# Point mutations in a nanobody directed at protein ninG

An arginine on a short strand marks this site on protein ninG from Bacteroidales, offering a binder both a positive charge and a long side chain to lie against. Around it are a loop of serine and aspartate residues and the ends of two helices. All structures and outcomes here come from computational prediction, and none has been confirmed by experiment.

Target sequence: MNYKAKLDRIFSEYVRLRDSDSNGYGRCISCGKVVFWKDADAGHYVNRKHMSLRFDEKNVNLQCRSCNRFDEGNMIGYNHGLIEKYGDKVISYLDIKRHNISKIGPTEYTVLIKHYQQEVKRLKEQKGL

Starting nanobody: QVQLQESGGGLVQAGGSLRLSCAKSGRTDSIQATGWFRQAPGKEREFVAAINWLSGRTNYADSVKGRFTILRDKGMNTAYLQMNSLEPEDTAVYYCAASTLAFLRADDFEFWGQGTQVTVSS

Modelled complex:
């Protein structure tokens, strides 16, 4: 069973719903463009290879596909968007945490998958999506 | 369904202070920003202040900077607007607003309270 792939999928759905309004539209973290959540990505500020931040809720935000896929993540815009969303201490938080070692076992993956499945259900019901 | 309930409005003399409260209830888990708007008679509703629920970052209209402070108490699920050095021009109905988006942009506010009157007499 590929727990990491399962968590990747449900976490992405959670992030995109979390960052959307009651009509399913959110603002790209990098450029501010309004996009429908199903047409957006869950973009990572610190690369997803860094396991300590792969599923960190501040490191992953709704991002339009143009910025994420074609503008190399628009990291200058992402930096500004993170600061607008979370304040200026978020960058140092992410820089420190990226150096942590994170090893997620099968039991913890199962707990996280169930948690975000419940969160996705809650957000869809709450927003009527 | 999030519900917003303002309180703390009233009559105050110029130079005085007043604190407005906005209690949130219902489905508040997705609310990421709370703000205050105001509408004076015969004028359009205007942005006053907003606070990011997670970070506490704030944004203020130029007309109130230095005089008004927006605050939040996450435990009480309540936002406040501390209004100091009040002037007659601050007389308006003040509305609490909330957004499920984390940005403090006036256009992003989806949910609104009923409003509370603030009257500043000379």
């Amino acid at each position: 069973m590929n727990y990491k792939a399962k968590l990747d999928r449900i976490f992405s759905e959670y992030v995109r719903l979390r960052d959307s309004d009651s009509n399913g539209y959110g603002r790209c973290i990098s450029c501010g463009k309004v996009v429908f959540w199903k047409d957006a990505d869950a973009g990572h500020y610190v690369n997803r290879k860094h396991m300590s931040l792969r599923f960190d809720e501040k490191n992953v935000n709704l991002q339009c596909r143009s910025c994420n896929r074609f503008d190399e993540g628009n990291m200058i815009g992402y930096n500004h968007g993170l600061i607008e969303k979370y304040g200026d201490k978020v960058i140092s938080y992410l820089d420190i945490k990226r150096h942590n070692i994170s090893k997620i076992g099968p039991t913890e993956y199962t707990v996280l998958i169930k948690h975000y499945q419940q969160e996705v259900k809650r957000l869809k019901e709450q927003k009527g999506l | 369904q999030v519900q917003l309930q303002e309180s703390g409005g009233g009559l105050v003399q110029a130079g005085g202070s007043l604190r407005l409260s906005c209690a949130k209830s219902g489905r508040t888990d997705s609310i990421q920003a709370t703000g205050w708007f105001r509408q004076a008679p015969g004028k359009e509703r205007e942005f006053v202040a907003a606070i990011n629920w997670l970070s506490g970052r704030t944004n203020y209209a130029d007309s109130v900077k230095g005089r008004f402070t927006i605050l939040r108490d996450k435990g009480m699920n309540t936002a406040y607007l501390q209004m100091n050095s009040l002037e007659p021009e601050d007389t308006a109905v003040y509305y609490c607003a909330a957004s499920t988006l984390a940005f403090l942009r006036a256009d992003d506010f989806e949910f609104w309270g009923q409003g509370t009157q603030v009257t500043v007499s000379s």

Numbering is sequential along each chain and follows no antibody scheme. At the start, the binder's CDR1 loop mainly meets target R122 to Q126, CDR2 meets target E84 to Y86, and CDR3 spans target S20 to S22, R27, E84 and K85. Each mutant is made from and compared with the reference, the best design so far, which is initially the starting nanobody.

## 1. F103->K

With F103->K in CDR3, computed binding goes down sharply. The phenylalanine lies against target R27 and E84, whereas the lysine mutant cannot be placed reliably on the target. Trading an aromatic face for a positive charge beside an arginine is a likely cause.

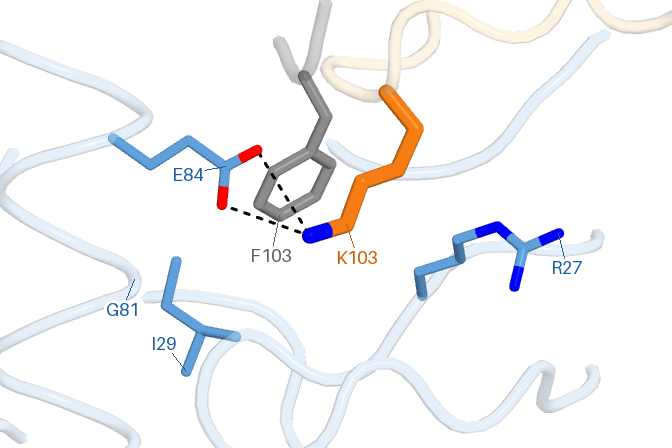
F103->K with target R27, I29, G81 and E84, showing the old side chain in gray, the new one in orange and target residues in blue. These views use one predicted model apiece and draw its polar contacts as dashes; a bond that most other predictions lack is treated as absent in the text.

## 2. S55->T

S55->T in CDR2 leaves computed binding about level. Serine rests against target Y86, while threonine only grazes it. The added methyl group brings no evident benefit, and the reference keeps serine.

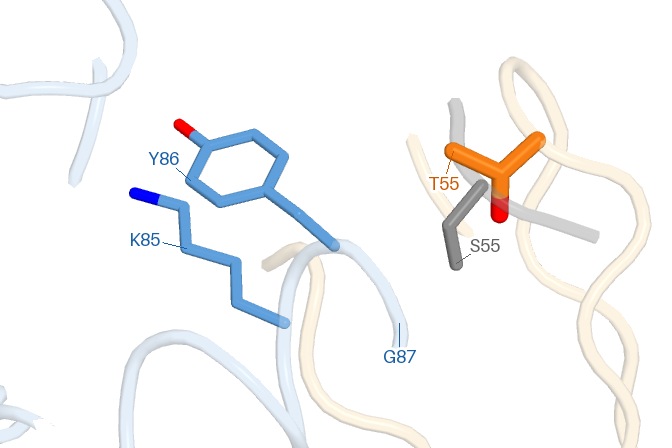
S55->T beside target K85, Y86 and G87.

## 3. F103->H

Computed binding goes down with F103->H. Histidine keeps the contact with target R27 but loses that with E84. The salt bridge from binder R105 to target E84 also disappears, as does the hydrogen bond from binder S30 to target Q126. A smaller, more polar ring seems to replace phenylalanine only in part.

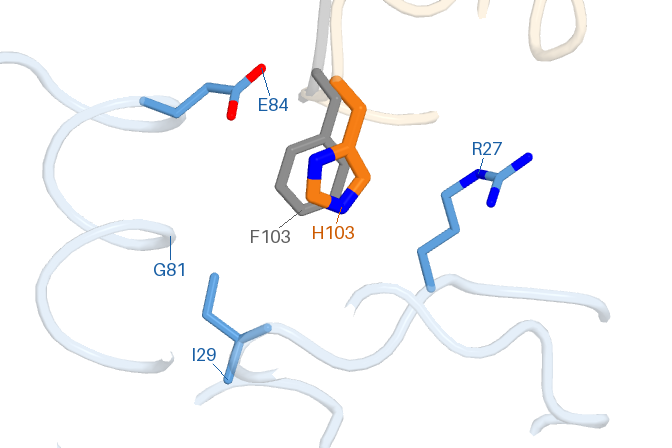
F103->H with target R27, I29, G81 and E84.

## 4. S30->N

The CDR1 mutation S30->N makes little difference to computed binding and is not kept. Asparagine preserves the hydrogen bond to target Q126 and adds packing against it. Hydrogen bonds from binder R27 and T100 to the backbone of target E125 and S20, respectively, are lost, perhaps offsetting that gain.

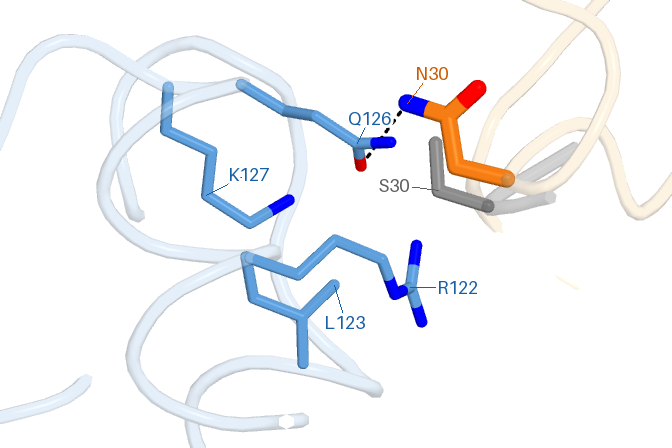
S30->N near target R122, L123, Q126 and K127.

## 5. D29->Y

Computed binding holds roughly steady after D29->Y in CDR1. Aspartate forms a salt bridge with target R122; tyrosine instead lies along target R122, L123 and Q126 and hydrogen-bonds to E119 and, through its backbone, Q126. Binder S30 trades its bond to target Q126 for contact with K127. The broader contact yields no net advantage, so aspartate stays.

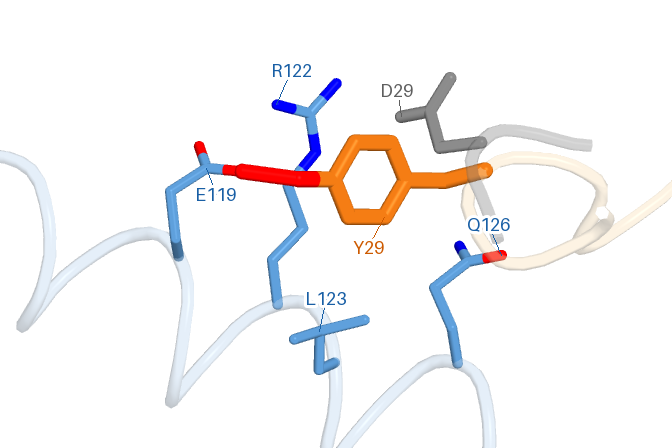
D29->Y with target E119, R122, L123 and Q126.

## 6. R105->A

R105->A in CDR3 sends computed binding down. The binder's arginine forms a salt bridge with target E84 and lies against target R27 despite their like charges. Alanine hardly reaches that arginine, binder D108 stops packing against it, and binder S30 and T100 lose hydrogen bonds. The long side chain apparently contributes more than any repulsion costs.

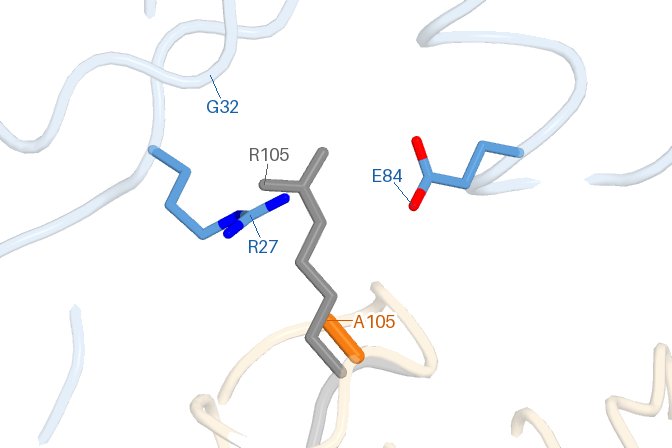
R105->A with target R27, G32 and E84.

## 7. N52->P

Computed binding goes far down when CDR2 carries N52->P. Asparagine hydrogen-bonds to the backbone of target K85, while proline makes no lasting contact. Binder R57 leaves target E84 for a salt bridge with D88, among other shifts. Proline cannot donate a hydrogen bond and may also reshape the loop.

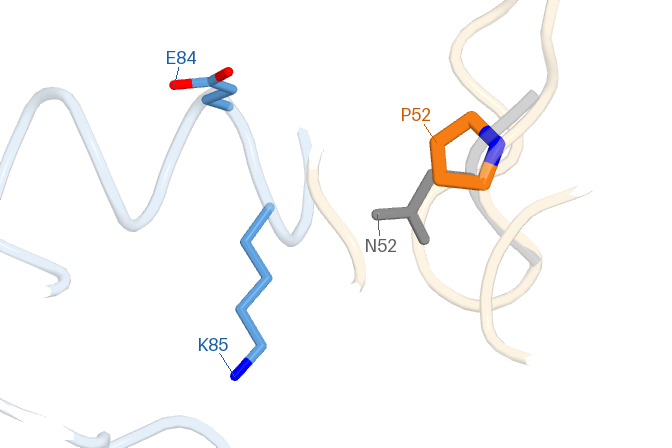
N52->P beside target E84 and K85.

## 8. T100->E

With T100->E in CDR3, computed binding goes up, and this mutant becomes the reference. Threonine hydrogen-bonds to the backbone of target S20. Glutamate instead lies along target D21 and S22, bonding to both the backbone and side chain of S22. Better coverage of this loop plausibly outweighs the losses elsewhere: the salt bridge from binder D29 and hydrogen bonds from binder S30 and E110.

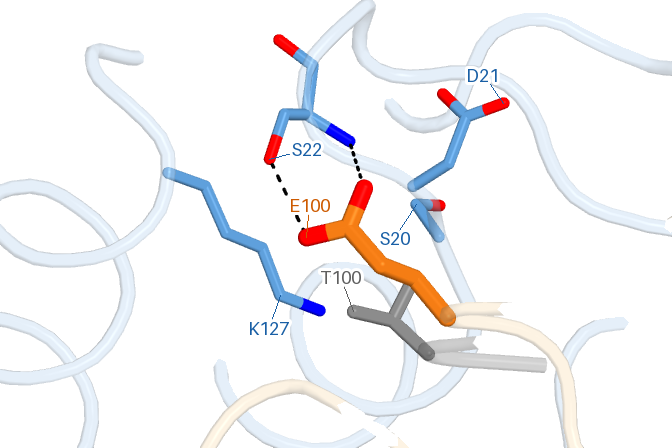
T100->E with target S20, D21, S22 and K127.

## 9. L101->Q

L101->Q in CDR3 brings computed binding down steeply. Leucine sits against target S20 and D21, and glutamine exchanges this packing for a hydrogen bond to the backbone of target Y25. Nonpolar bulk appears to matter more here, even though the neighboring target residues are polar.

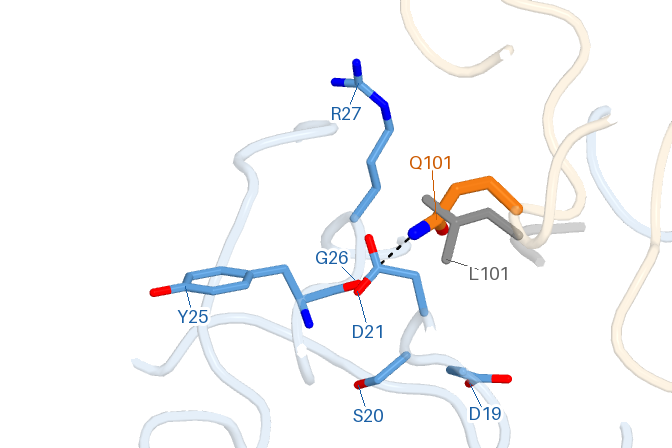
L101->Q with target D19 to D21 and Y25 to R27.

## 10. R57->F

Computed binding is essentially unchanged by R57->F in CDR2, and the reference keeps arginine. Its hydrogen bond to the backbone of target E84 and contact with G87 give way to ring packing on E84. Binder S55 and L104 gain hydrogen bonds to the same helix while binder R105 loses its salt bridge, suggesting an even exchange.

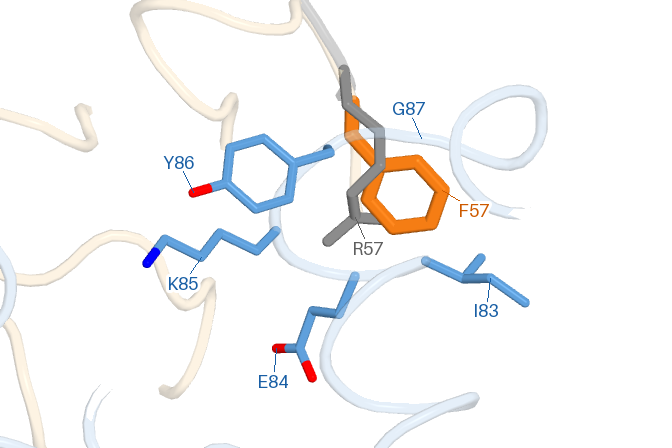
R57->F alongside target I83 to G87.

## 11. E100->I

After E100->I, computed binding goes down by a wide margin. Glutamate's contacts with target D21 and S22 give way to a complex with no dependable arrangement. Isoleucine branches right next to the backbone and may fit the loop poorly, but there are no contacts to confirm this.

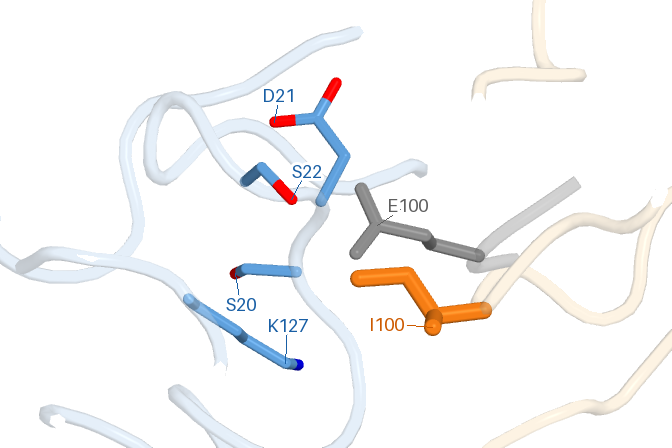
E100->I with target S20, D21, S22 and K127.

## 12. L104->P

L104->P in CDR3 drives computed binding far down. Neither residue touches the target consistently, so the effect is probably indirect. Although some contacts form elsewhere, binder R57 loses its hydrogen bond and binder R105 its salt bridge to target E84. Leucine may support the loop shape that positions its neighbors.

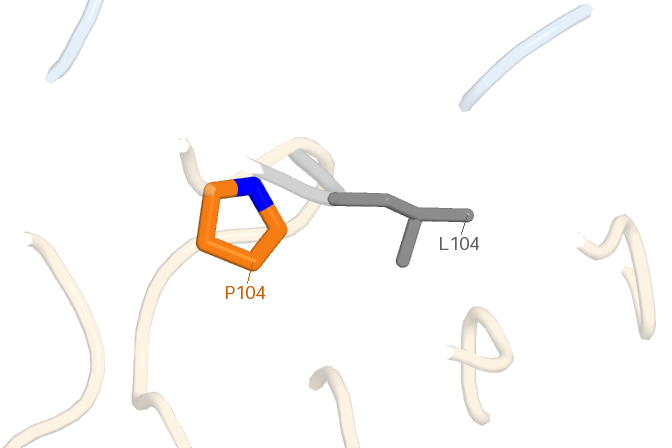
L104->P with the old binder laid onto the new pose and no target residue near enough to draw.

## 13. R105->P

Computed binding goes down heavily with R105->P. The binder's arginine engages target R27 and E84, but the proline mutant has no trustworthy placement. Like alanine, proline removes the long charged side chain, and its rigid ring may additionally distort CDR3.

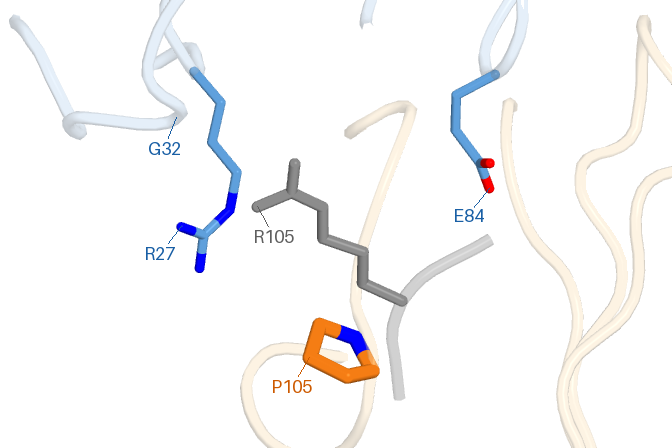
R105->P with target R27, G32 and E84.

## 14. F103->Y

F103->Y keeps computed binding about where it is and is not carried forward. In the current reference, phenylalanine contacts target R27, I29 and E84; tyrosine retains these and also reaches K85. Taken with the lysine and histidine mutants, this suggests that the six-membered aromatic ring is what matters.

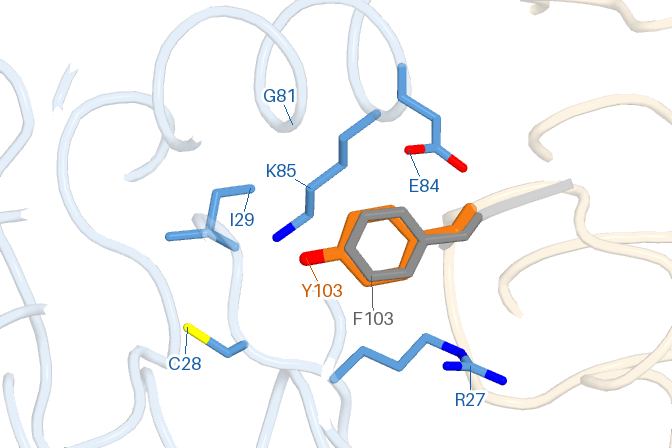
F103->Y among target R27, C28, I29, G81, E84 and K85.

## 15. L101->S

With L101->S, computed binding goes down markedly. Leucine covers target S20 and D21, whereas the serine mutant yields no well-defined complex. As with glutamine, the likely problem is the loss of nonpolar surface.

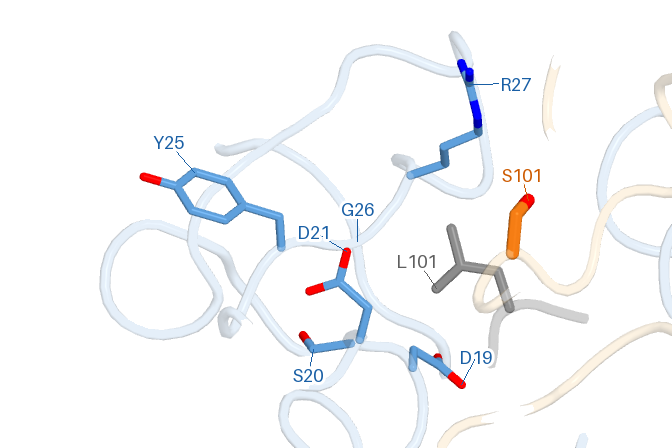
L101->S with target D19 to D21 and Y25 to R27.

## 16. L104->H

L104->H takes computed binding a long way down. Leucine has no persistent target contact, yet the histidine mutant cannot be positioned with confidence. Direct contacts do not explain this, although it agrees with the structural role suggested by proline.

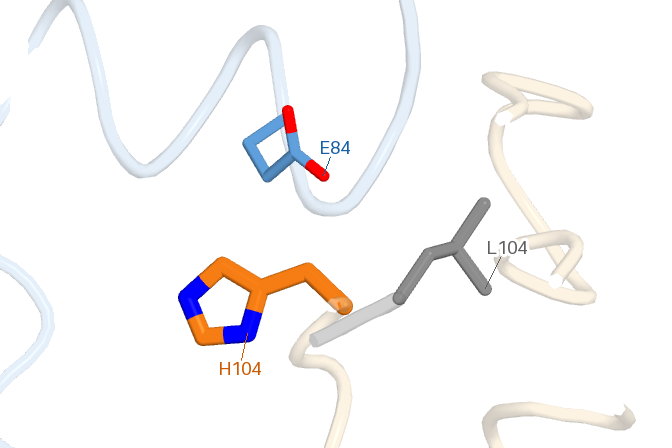
L104->H near target E84.

## 17. E100->L

Computed binding goes up with E100->L, making this mutant the reference. Leucine keeps the packing on target D21 and S22 and extends it to K127. Glutamate's hydrogen bonds to target S22 are gone, but binder E110 now bonds to that residue's backbone and side chain, and binder S30 regains its bond to target Q126.

Shape seems to count for more than charge at this position. Leucine and glutamate, both unbranched at the first side-chain carbon, fare better than threonine and isoleucine, which branch there.

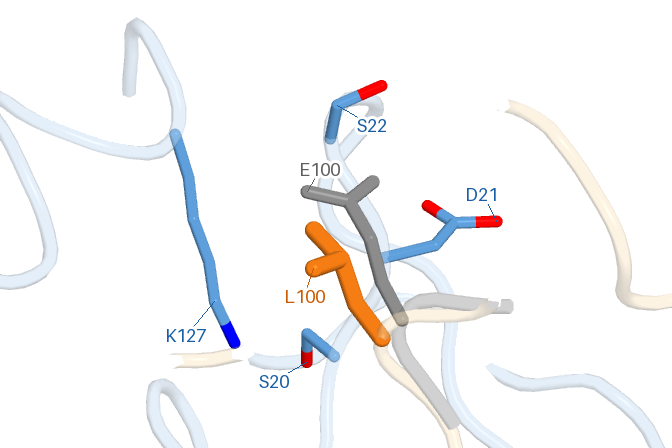
E100->L with target S20, D21, S22 and K127.

## 18. L101->N

L101->N pushes computed binding down sharply. Asparagine loses leucine's packing on target S20 and D21 and finds no stable contact of its own. A new salt bridge from binder D107 to target R27 does not compensate, again pointing to a need for nonpolar bulk.

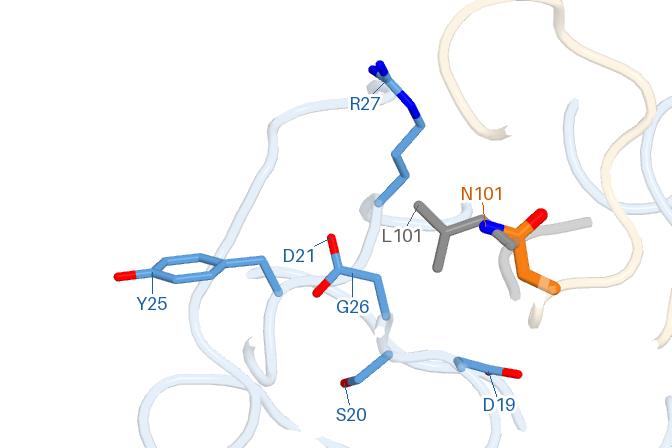
L101->N with target D19 to D21 and Y25 to R27.

## The final design

The best design is mutant 17, whose computed binding is far above that of the start and whose interface is predicted with confidence. Its only net mutation is T100->L, reached by way of glutamate.

Final nanobody: QVQLQESGGGLVQAGGSLRLSCAKSGRTDSIQATGWFRQAPGKEREFVAAINWLSGRTNYADSVKGRFTILRDKGMNTAYLQMNSLEPEDTAVYYCAASLLAFLRADDFEFWGQGTQVTVSS

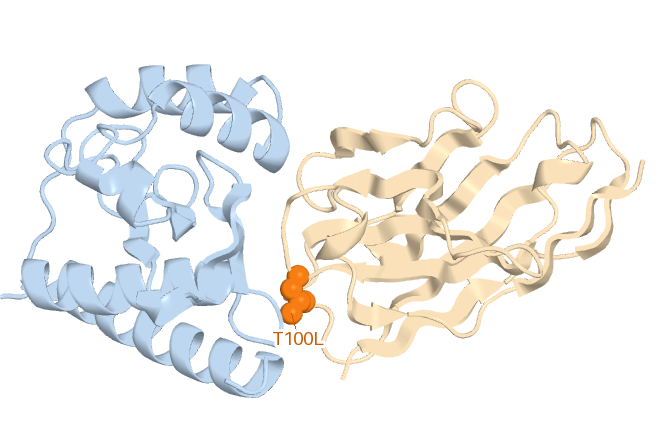
The whole final complex, with the target in pale blue, the binder in pale orange and the side chain changed by T100->L as orange spheres.

## What this target wants from a binder

The predictions favor an interface carried mainly by CDR3. Binder position 100 does best with leucine, reaching across target D21, S22 and K127. Position 101 favors leucine against target S20 and D21, and position 103 phenylalanine or tyrosine against target R27, I29 and E84. Binder L104 is worth keeping, probably for loop shape, as is R105, even beside the target's arginine. In CDR2, the predictions favor N52, bonded to the backbone of target K85, though proline is the only alternative tried.

The substitutions tried at binder positions 29, 30, 55 and 57 leave computed binding about level, even when they add contacts. The predictions argue against isoleucine at 100, polar side chains at 101, lysine or histidine at 103, histidine at 104, alanine at 105, and proline at 52, 104 or 105.